Q: The target is a YlxR domain-containing protein from Mycoplasmatota: MKTETKRKCFISNEFYSTQELLRFNYNKKTNEIVLDLNNELKGRGAYFYPTQTNWNLIVKNKGLNRAFRTNVSRETYTKISEQLEELKCLK

The starting antibody Fv, numbered sequentially along each chain, is: VH: QVQLVQSGAEVKKPGASVKVSCKAFGYTFTDHGIHWVRQAPGQGLEWVGWIDPEDGETNYAQKFQGRVTMTRDTSISTAYMELSRLRSDDTAVYYCARFQYSPTTLTITVYWGQGTMVTVSS VL: DIQMTQSPSSVSASVGDRVTIACRASQSIFFQLNWYQQRPGKAPQLLIYAALLLASGVPSRFSGSGSGTDFTLTINSLQPEDFATYYCQQVVVPPKTFGGGTKLEIK

Structure prediction before any mutation:
């Protein structure tokens, strides 16, 4: 990974540099979804620009379910919401 | 339960090569990347590179490109870092490390090997 | 490459003091920065991840702050076991570079 790239926020469809985005990682073997806070996980990724509006849309529209084509529990959404609040990263 | 155990200390002459091993215990070896970090005596930490044990993909810091080779043997859950054309300023402790992500608590931990001292002297 | 600059390179303080250590990135790394503590002769240990979240078992006297390029590690009410060297690391893109370190000496 030699240069900054732009990626699409999967909920808003707008493009941002990778350094402005958060990556969700889906591990197909374990069916687990986490924020990839060290940018090293090798599962399927989905990037989002971290605003409250974007996160609200992800939760409301089951955005992680659609992005990873799997069932994502309400508990998982709640845990991620709590982590995002703790990180104070939503604009 | 997760443990990374590295090979023993090495003494080498300039121009030689060294190969340090890092054996993984307590988890599925191919599921997590292995980072290599070194520390010269009295100096700071320096990132050397990373390997994905599943497919062998690597990423090296530019400083080491052309001299470092990272490999693995999945049958024995072991990662390797080989550094060639050794110089005295390659004298350092070499660490392997991997990150742990908890899907239940969403917290991060790092497991480090014990370190391998490599001394390069004439 | 993203360069990480720590300051000061060393600091002397007394037990009970508040100590602040700075880390600056040459480009924005958002909040994707780790802090490590390293005691002499030991491997580093993760102290803080994502700039501000404490790793498991880390005392609450440690805190992290910052985003973008400027980050701070704060130790409130310094204890004798906090005698160590502290490193920041950006974890957004390879090479995942470390700062030069800050050695904390207890008076």
């Amino acid at each position: 990974m030699k240069t900054e790239t732009k990626r699409k926020c999967f909920i808003s469809n707008e493009f941002y540099s990778t350094q402005e985005l958060l990556r969700f990682n889906y591990n197909k073997k374990t069916n687990e979804i986490v924020l990839d806070l060290n940018n090293e996980l090798k599962g399927r990724g989905a990037y989002f620009y971290p605003t409250q509006t974007n996160w609200n849309l992800i939760v409301k529209n089951k955005g992680l379910n659609r992005a990873f084509r799997t069932n994502v529990s309400r508990e998982t959404y709640t845990k991620i919401s709590e982590q995002l609040e703790e990180l104070k990263c939503l604009k | 339960q997760v443990q990374l155990v590295q090979s023993g200390a090495e003494v080498k002459k300039p121009g030689a090569s060294v190969k340090v091993s890092c054996k993984a215990f307590g988890y599925t070896f191919t599921d997590h990347g292995i980072h290599w970090v070194r520390q010269a005596p009295g100096q700071g930490l320096e990132w050397v590179g990373w390997i994905d044990p599943e497919d062998g993909e690597t990423n090296y810091a530019q400083k080491f490109q052309g001299r470092v080779t990272m490999t693995r043997d999945t049958s024995i859950s072991t990662a390797y870092m080989e550094l060639s054309r050794l110089r005295s300023d390659d004298t350092a402790v070499y660490y392997c490390a991997r990150f742990q992500y908890s899907p239940t608590t969403l917290t991060i931990t790092v497991y480090w090997g014990q370190g391998t001292m490599v001394t390069v002297s004439s | 490459d993203i360069q990480m600059t720590q300051s000061p390179s060393s600091v002397s303080a007394s037990v009970g003091d508040r100590v602040t250590i700075a880390c600056r990135a040459s480009q924005s790394i958002f909040f994707q920065l780790n802090w490590y503590q390293q005691r002499p002769g030991k491997a580093p240990q993760l102290l803080i991840y994502a700039a501000l979240l404490l790793a498991s078992g880390v005392p609450s006297r440690f805190s992290g702050s910052g985003s973008g390029t400027d980050f701070t590690l704060t130790i409130n009410s310094l204890q004798p076991e906090d005698f160590a060297t502290y490193y920041c690391q950006q974890v957004v893109v390879p090479p995942k570079t470390f700062g030069g370190g800050t050695k904390l000496e207890i008076k």

A: Each edit's effect is inferred from a predicted interface, so structures and outcomes alike are computed, not measured.

Q: What does VH P103→D do in CDR-H3?

A: It is expected to reduce affinity. Proline rests against target E32, and aspartate puts a negative charge beside that acid, so repulsion is a likely cause. The VH T104 backbone also loses its hydrogen bond to target K79.

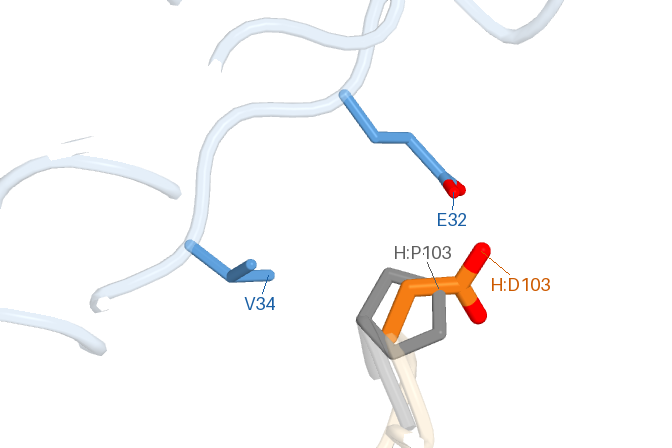
VH P103→D near target E32 and V34, with the old side chain gray, the new one orange and target residues blue. Dashes in these pictures mark polar contacts in a single prediction; the text goes by what most predictions agree on, which may be fewer bonds.

Q: What about VH F99→M with VL F31→Y?

A: Lower affinity is expected. Methionine keeps the CDR-H3 contacts with target N38 and E40. In CDR-L1, tyrosine hydrogen-bonds to the target K88 backbone and still touches C89, but leaves L22, L37 and L87. That lost hydrophobic packing may matter, though neither edit is isolated.

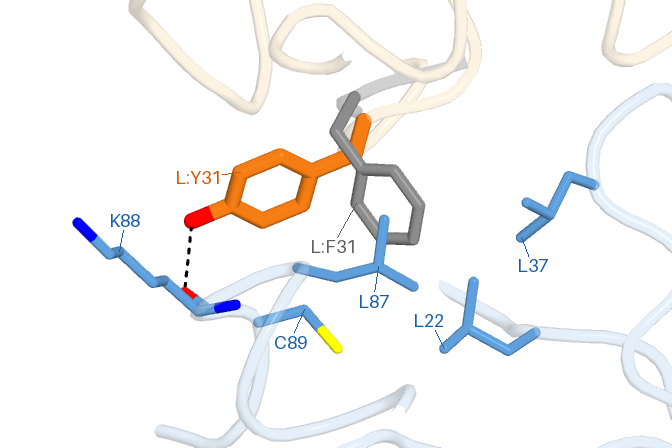
VL F31→Y with target L22, L37, L87, K88 and C89.

Q: And VL Q32→K in CDR-L1?

A: Expected affinity is about the same, so the start remains the baseline. Glutamine's hydrogen bond to target N39 gives way to one between lysine and the target L21 backbone, perhaps an even trade.

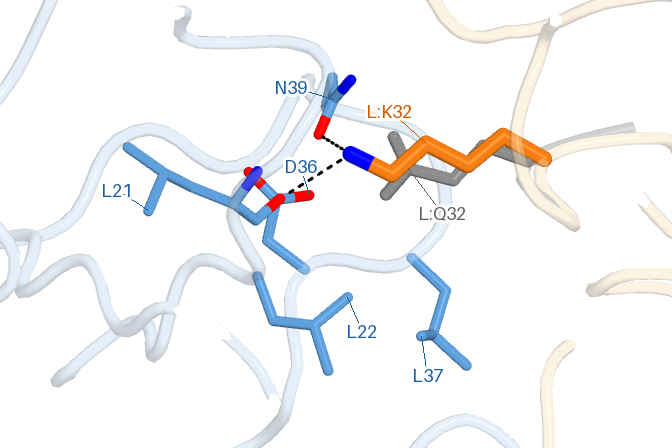
VL Q32→K near target L21 and N39.

Q: How does VL F30→I fare in the same loop?

A: It is expected to enhance affinity and becomes the baseline. Phenylalanine lies against target E20, L22 and P50; isoleucine keeps E20 and L22 and exchanges P50 for L21. The smaller, branched side chain may fit this surface better. Elsewhere, VL K96 gains a salt bridge to target E40.

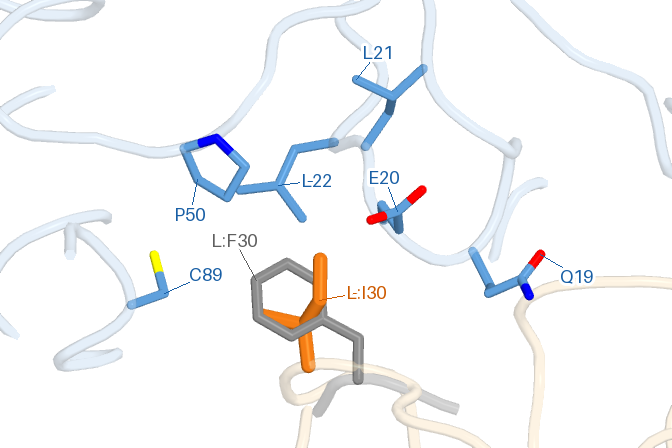
VL F30→I with target E20, L21, L22 and P50.

Q: What follows from VH P103→Q plus VL L52→N?

A: This mutant is expected to reduce affinity sharply. Glutamine keeps target E32 and adds V34, while asparagine in CDR-L2 gives up leucine's contact with target L87. Losing that nonpolar contact, proline's rigidity or both could be responsible.

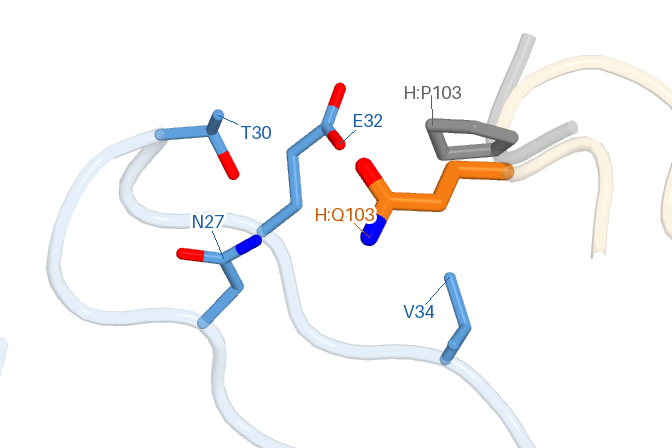
VH P103→Q near target E32 and V34.

Q: What does VH L106→I do in CDR-H3?

A: Predicted affinity holds roughly level, and the baseline stays. Leucine only grazes target Q83, whereas isoleucine meets L37, Q83, E86 and L87. Losses along the loop, including VH F99 against target E40, may offset this.

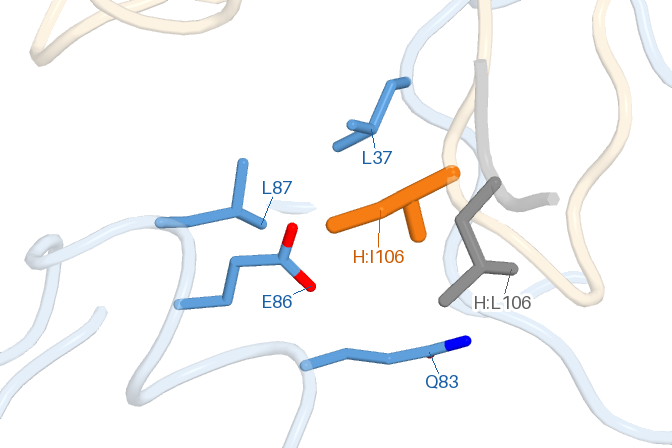
VH L106→I, with the old binder laid onto the new pose, beside target L37, Q83, E86 and L87.

Q: And VL V92→A with VL V93→S, in CDR-L3?

A: Little change in affinity is expected, so the pair is not kept. Alanine preserves valine's contact with target Q19, while serine lets go of target T18 and merely brushes Q19.

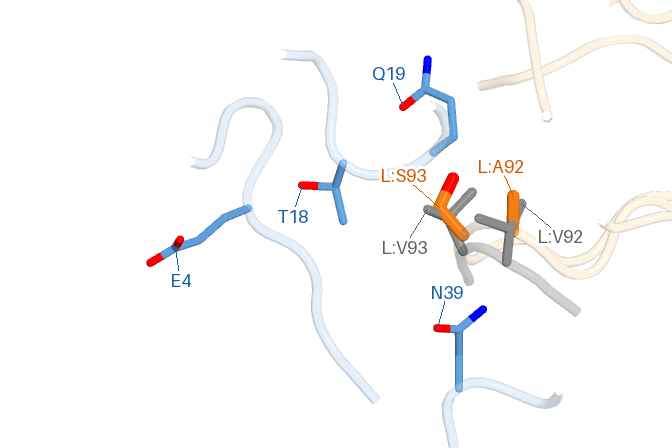
VL V92→A and VL V93→S near target T18 and Q19.

Q: How about VH T30→N with VH D52→P?

A: A large reduction in affinity is expected. In the baseline, target K42 takes a backbone hydrogen bond from VH T30 in CDR-H1 and a salt bridge from VH D52 in CDR-H2. Neither replacement holds a steady contact. Removing the charge pair is a plausible cause, though the edits are not separated.

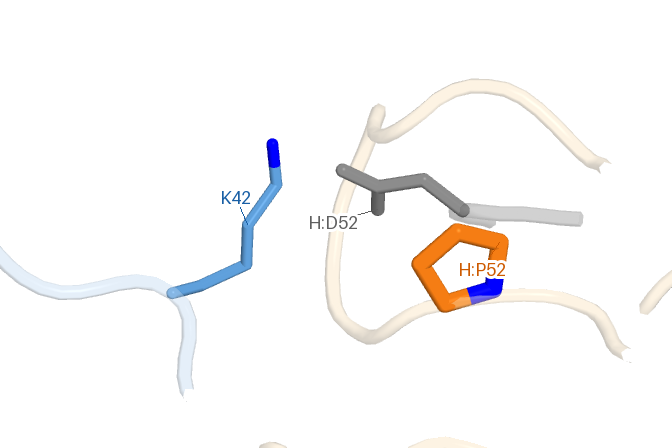
VH D52→P beside target K42.

Q: What happens with VH Y101→W and VL V91→Y?

A: Together they are expected to reduce affinity greatly. VH Y101 touches target V34 and L41; tryptophan spreads over target L35 through N38 and L41, bonding to the L35 backbone. VL Y91 keeps target N38 but loses valine's backbone hydrogen bond to N39. The added bulk may unsettle both CDR3 loops despite the broader contact.

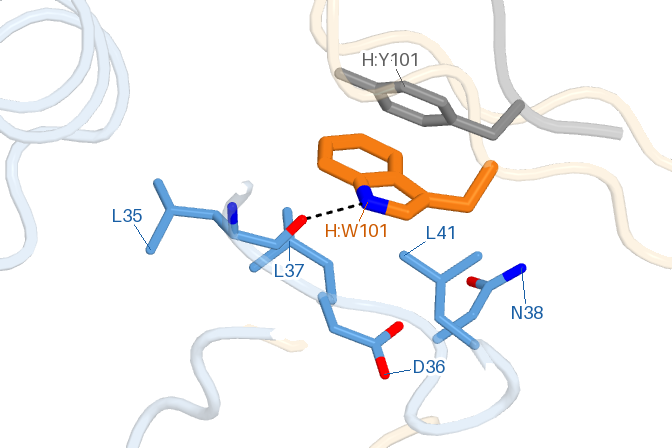
VH Y101→W, with the old binder laid onto the new pose, along target L35 through N38 and L41.

Q: What does VL Q32→K do on the current baseline?

A: Here it is expected to reduce affinity. Either side chain hydrogen-bonds to target N39, so that contact does not explain it, though VH H35 and VH F99 lose packing against target E40. An edit that is neutral in one background can cost in another.

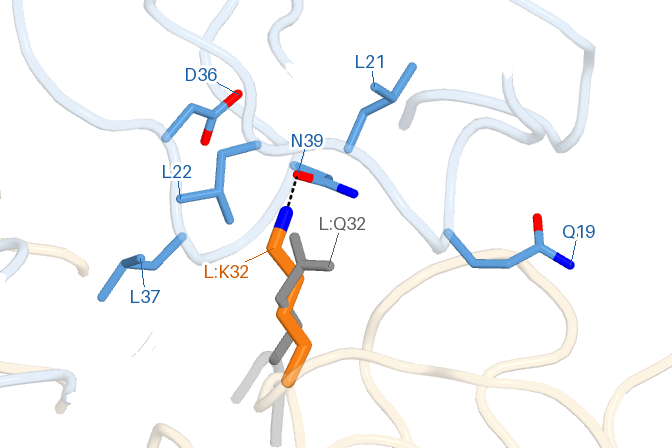
VL Q32→K with target Q19, L21 and N39.

Q: And VL I30→V with VL V92→N?

A: Expected affinity falls steeply. Valine retains target E20 but no longer reaches L21 or L22. Asparagine stays against target Q19 and adds hydrogen bonds, while VL V91 loses its bond to target N39. The new polar contacts may not repay the lost hydrophobic ones.

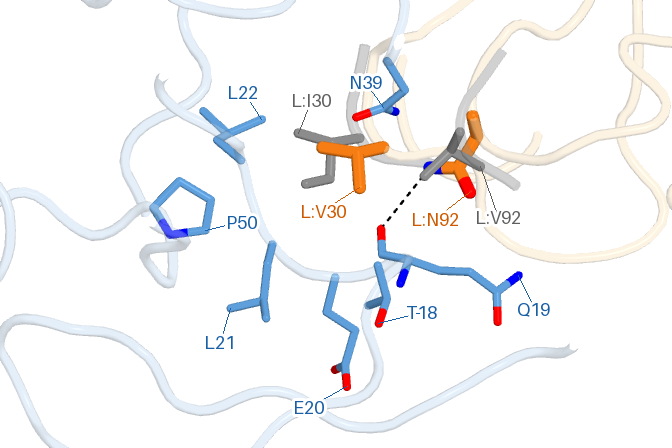
VL I30→V and VL V92→N with target Q19, E20, L21, L22 and N39.

Q: What about VL V92→A alone?

A: Enhanced affinity is expected, making this mutant the baseline. Alanine touches target Q19 as valine does, so the local contacts leave the gain unexplained. The earlier pairing with VL V93→S is neutral, which suggests that the serine cancels the benefit.

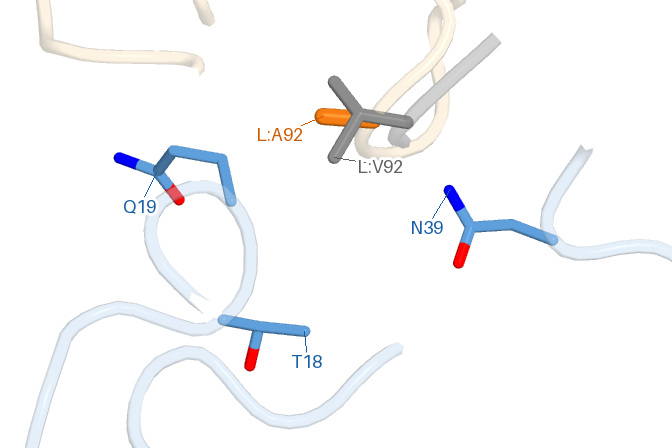
VL V92→A near target T18, Q19 and N39.

Q: How do VH D31→E and VH H35→W fare in CDR-H1?

A: They are expected to reduce affinity. Glutamate loses aspartate's faint contact with target K42, while tryptophan keeps histidine's hydrogen bond and packing with target E40. The cost may be indirect, since VH E54 loses its salt bridge to target K42.

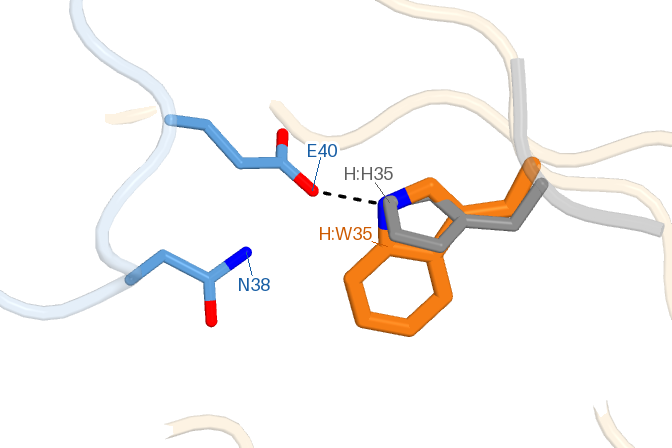
VH H35→W beside target N38 and E40.

Q: What comes of VH F99→H?

A: Affinity is expected to stay about the same, and phenylalanine remains. Both rings lie against target N38. Histidine adds a hydrogen bond there, which may only repay the cost of burying a polar group.

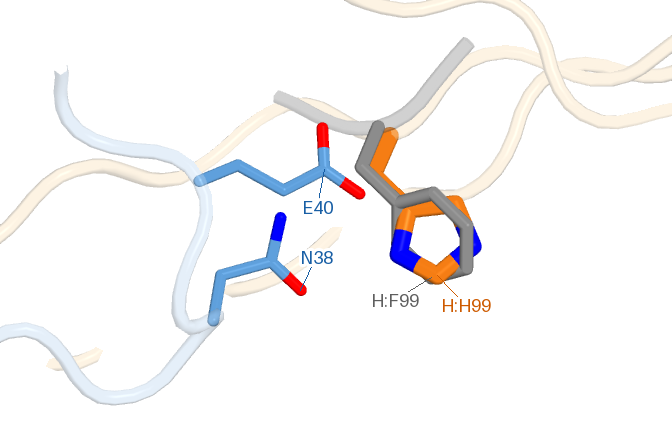
VH F99→H with target N38 and E40.

Q: And VH D31→T with VH N59→Y?

A: No appreciable shift in affinity is predicted, so the baseline stands. Threonine, like aspartate, hardly reaches target K42. Tyrosine in CDR-H2 firms up a glancing contact with target T3, apparently to little effect.

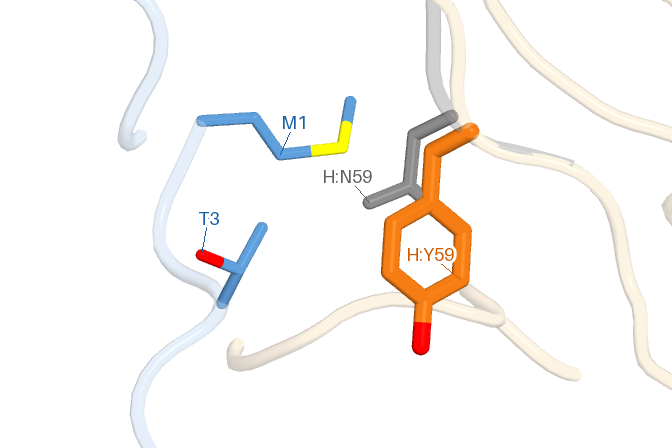
VH N59→Y near target M1 and T3.

Q: What about VH Y101→Q with VL F31→I?

A: The pair is expected to enhance affinity, and both edits join the baseline. Glutamine sheds tyrosine's packing on target L35, D36 and L37, but keeps L41 and the L35 backbone hydrogen bond, adding another to the L37 backbone. Isoleucine retains only target C89 from phenylalanine's hydrophobic patch. Smaller side chains may let the loops settle better, but neither edit can take the credit alone.

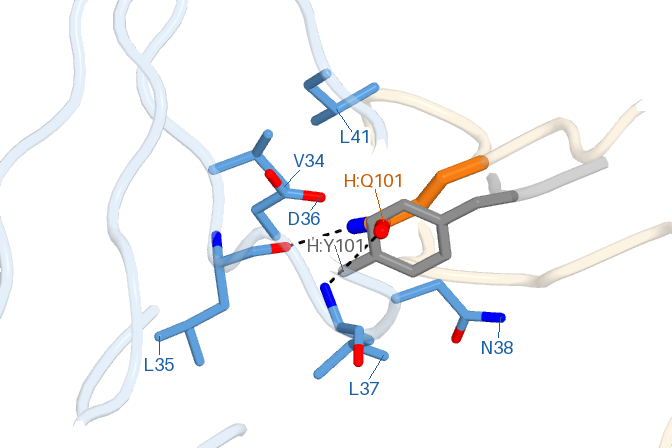
VH Y101→Q along target L35, D36, L37 and L41.

Q: What does VH H35→V do?

A: It leaves expected affinity about unchanged, so histidine stays. Valine gives up the hydrogen bond and packing with target E40, while VH I108 gains contact with target L37. The histidine contact therefore seems dispensable.

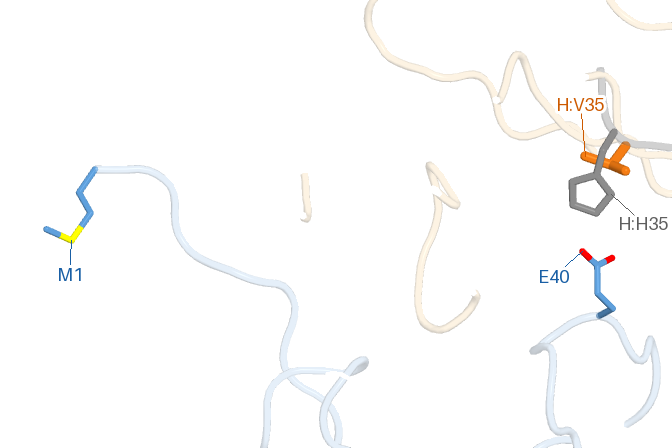
VH H35→V near target M1 and E40.

Q: Which design ranks best overall?

A: The mutant carrying VH Y101→Q, VL F30→I, VL F31→I and VL V92→A, whose predicted affinity is far above the start's and whose interface is confidently modelled: VH: QVQLVQSGAEVKKPGASVKVSCKAFGYTFTDHGIHWVRQAPGQGLEWVGWIDPEDGETNYAQKFQGRVTMTRDTSISTAYMELSRLRSDDTAVYYCARFQQSPTTLTITVYWGQGTMVTVSS VL: DIQMTQSPSSVSASVGDRVTIACRASQSIIIQLNWYQQRPGKAPQLLIYAALLLASGVPSRFSGSGSGTDFTLTINSLQPEDFATYYCQQVAVPPKTFGGGTKLEIK

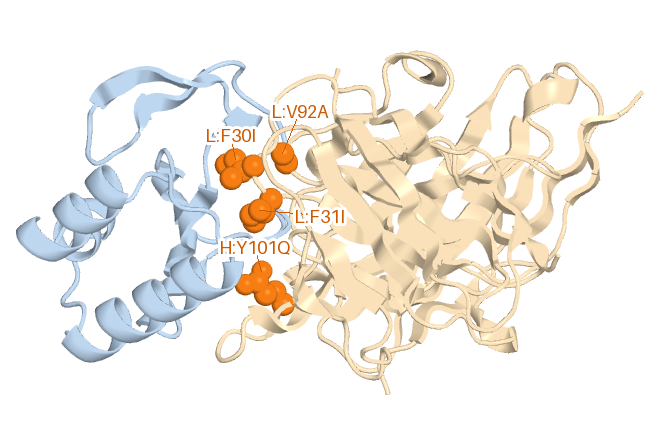
The whole final complex, with the target pale blue, the binder pale orange and side chains that differ from the start as orange spheres.

Q: What does this target want from a binder?

A: The predictions favor hydrogen bonds along target L35 to N39, supplied by VH Q101, VL Q32, VL K96 and the CDR-L3 backbone. They also favor complementary charges: VH D52 and VH E54 at target K42, and VL K96 at target E40. Moderate-sized nonpolar side chains cover the rest, with VL I30 on target L21 and L22, VL L52 on target L87, and VL V93 on target T18, next to a small VL A92. VH 35, 99 and 106 tolerate some substitution.

The predictions disfavor an acid at VH 103 beside target E32, and lysine at VL 32 offers nothing. Paired edits also suggest avoiding extra bulk at VH 101 and VL 91, a side chain shorter than isoleucine at VL 30, a polar one at VL 52, and loss of the acid at VH 52.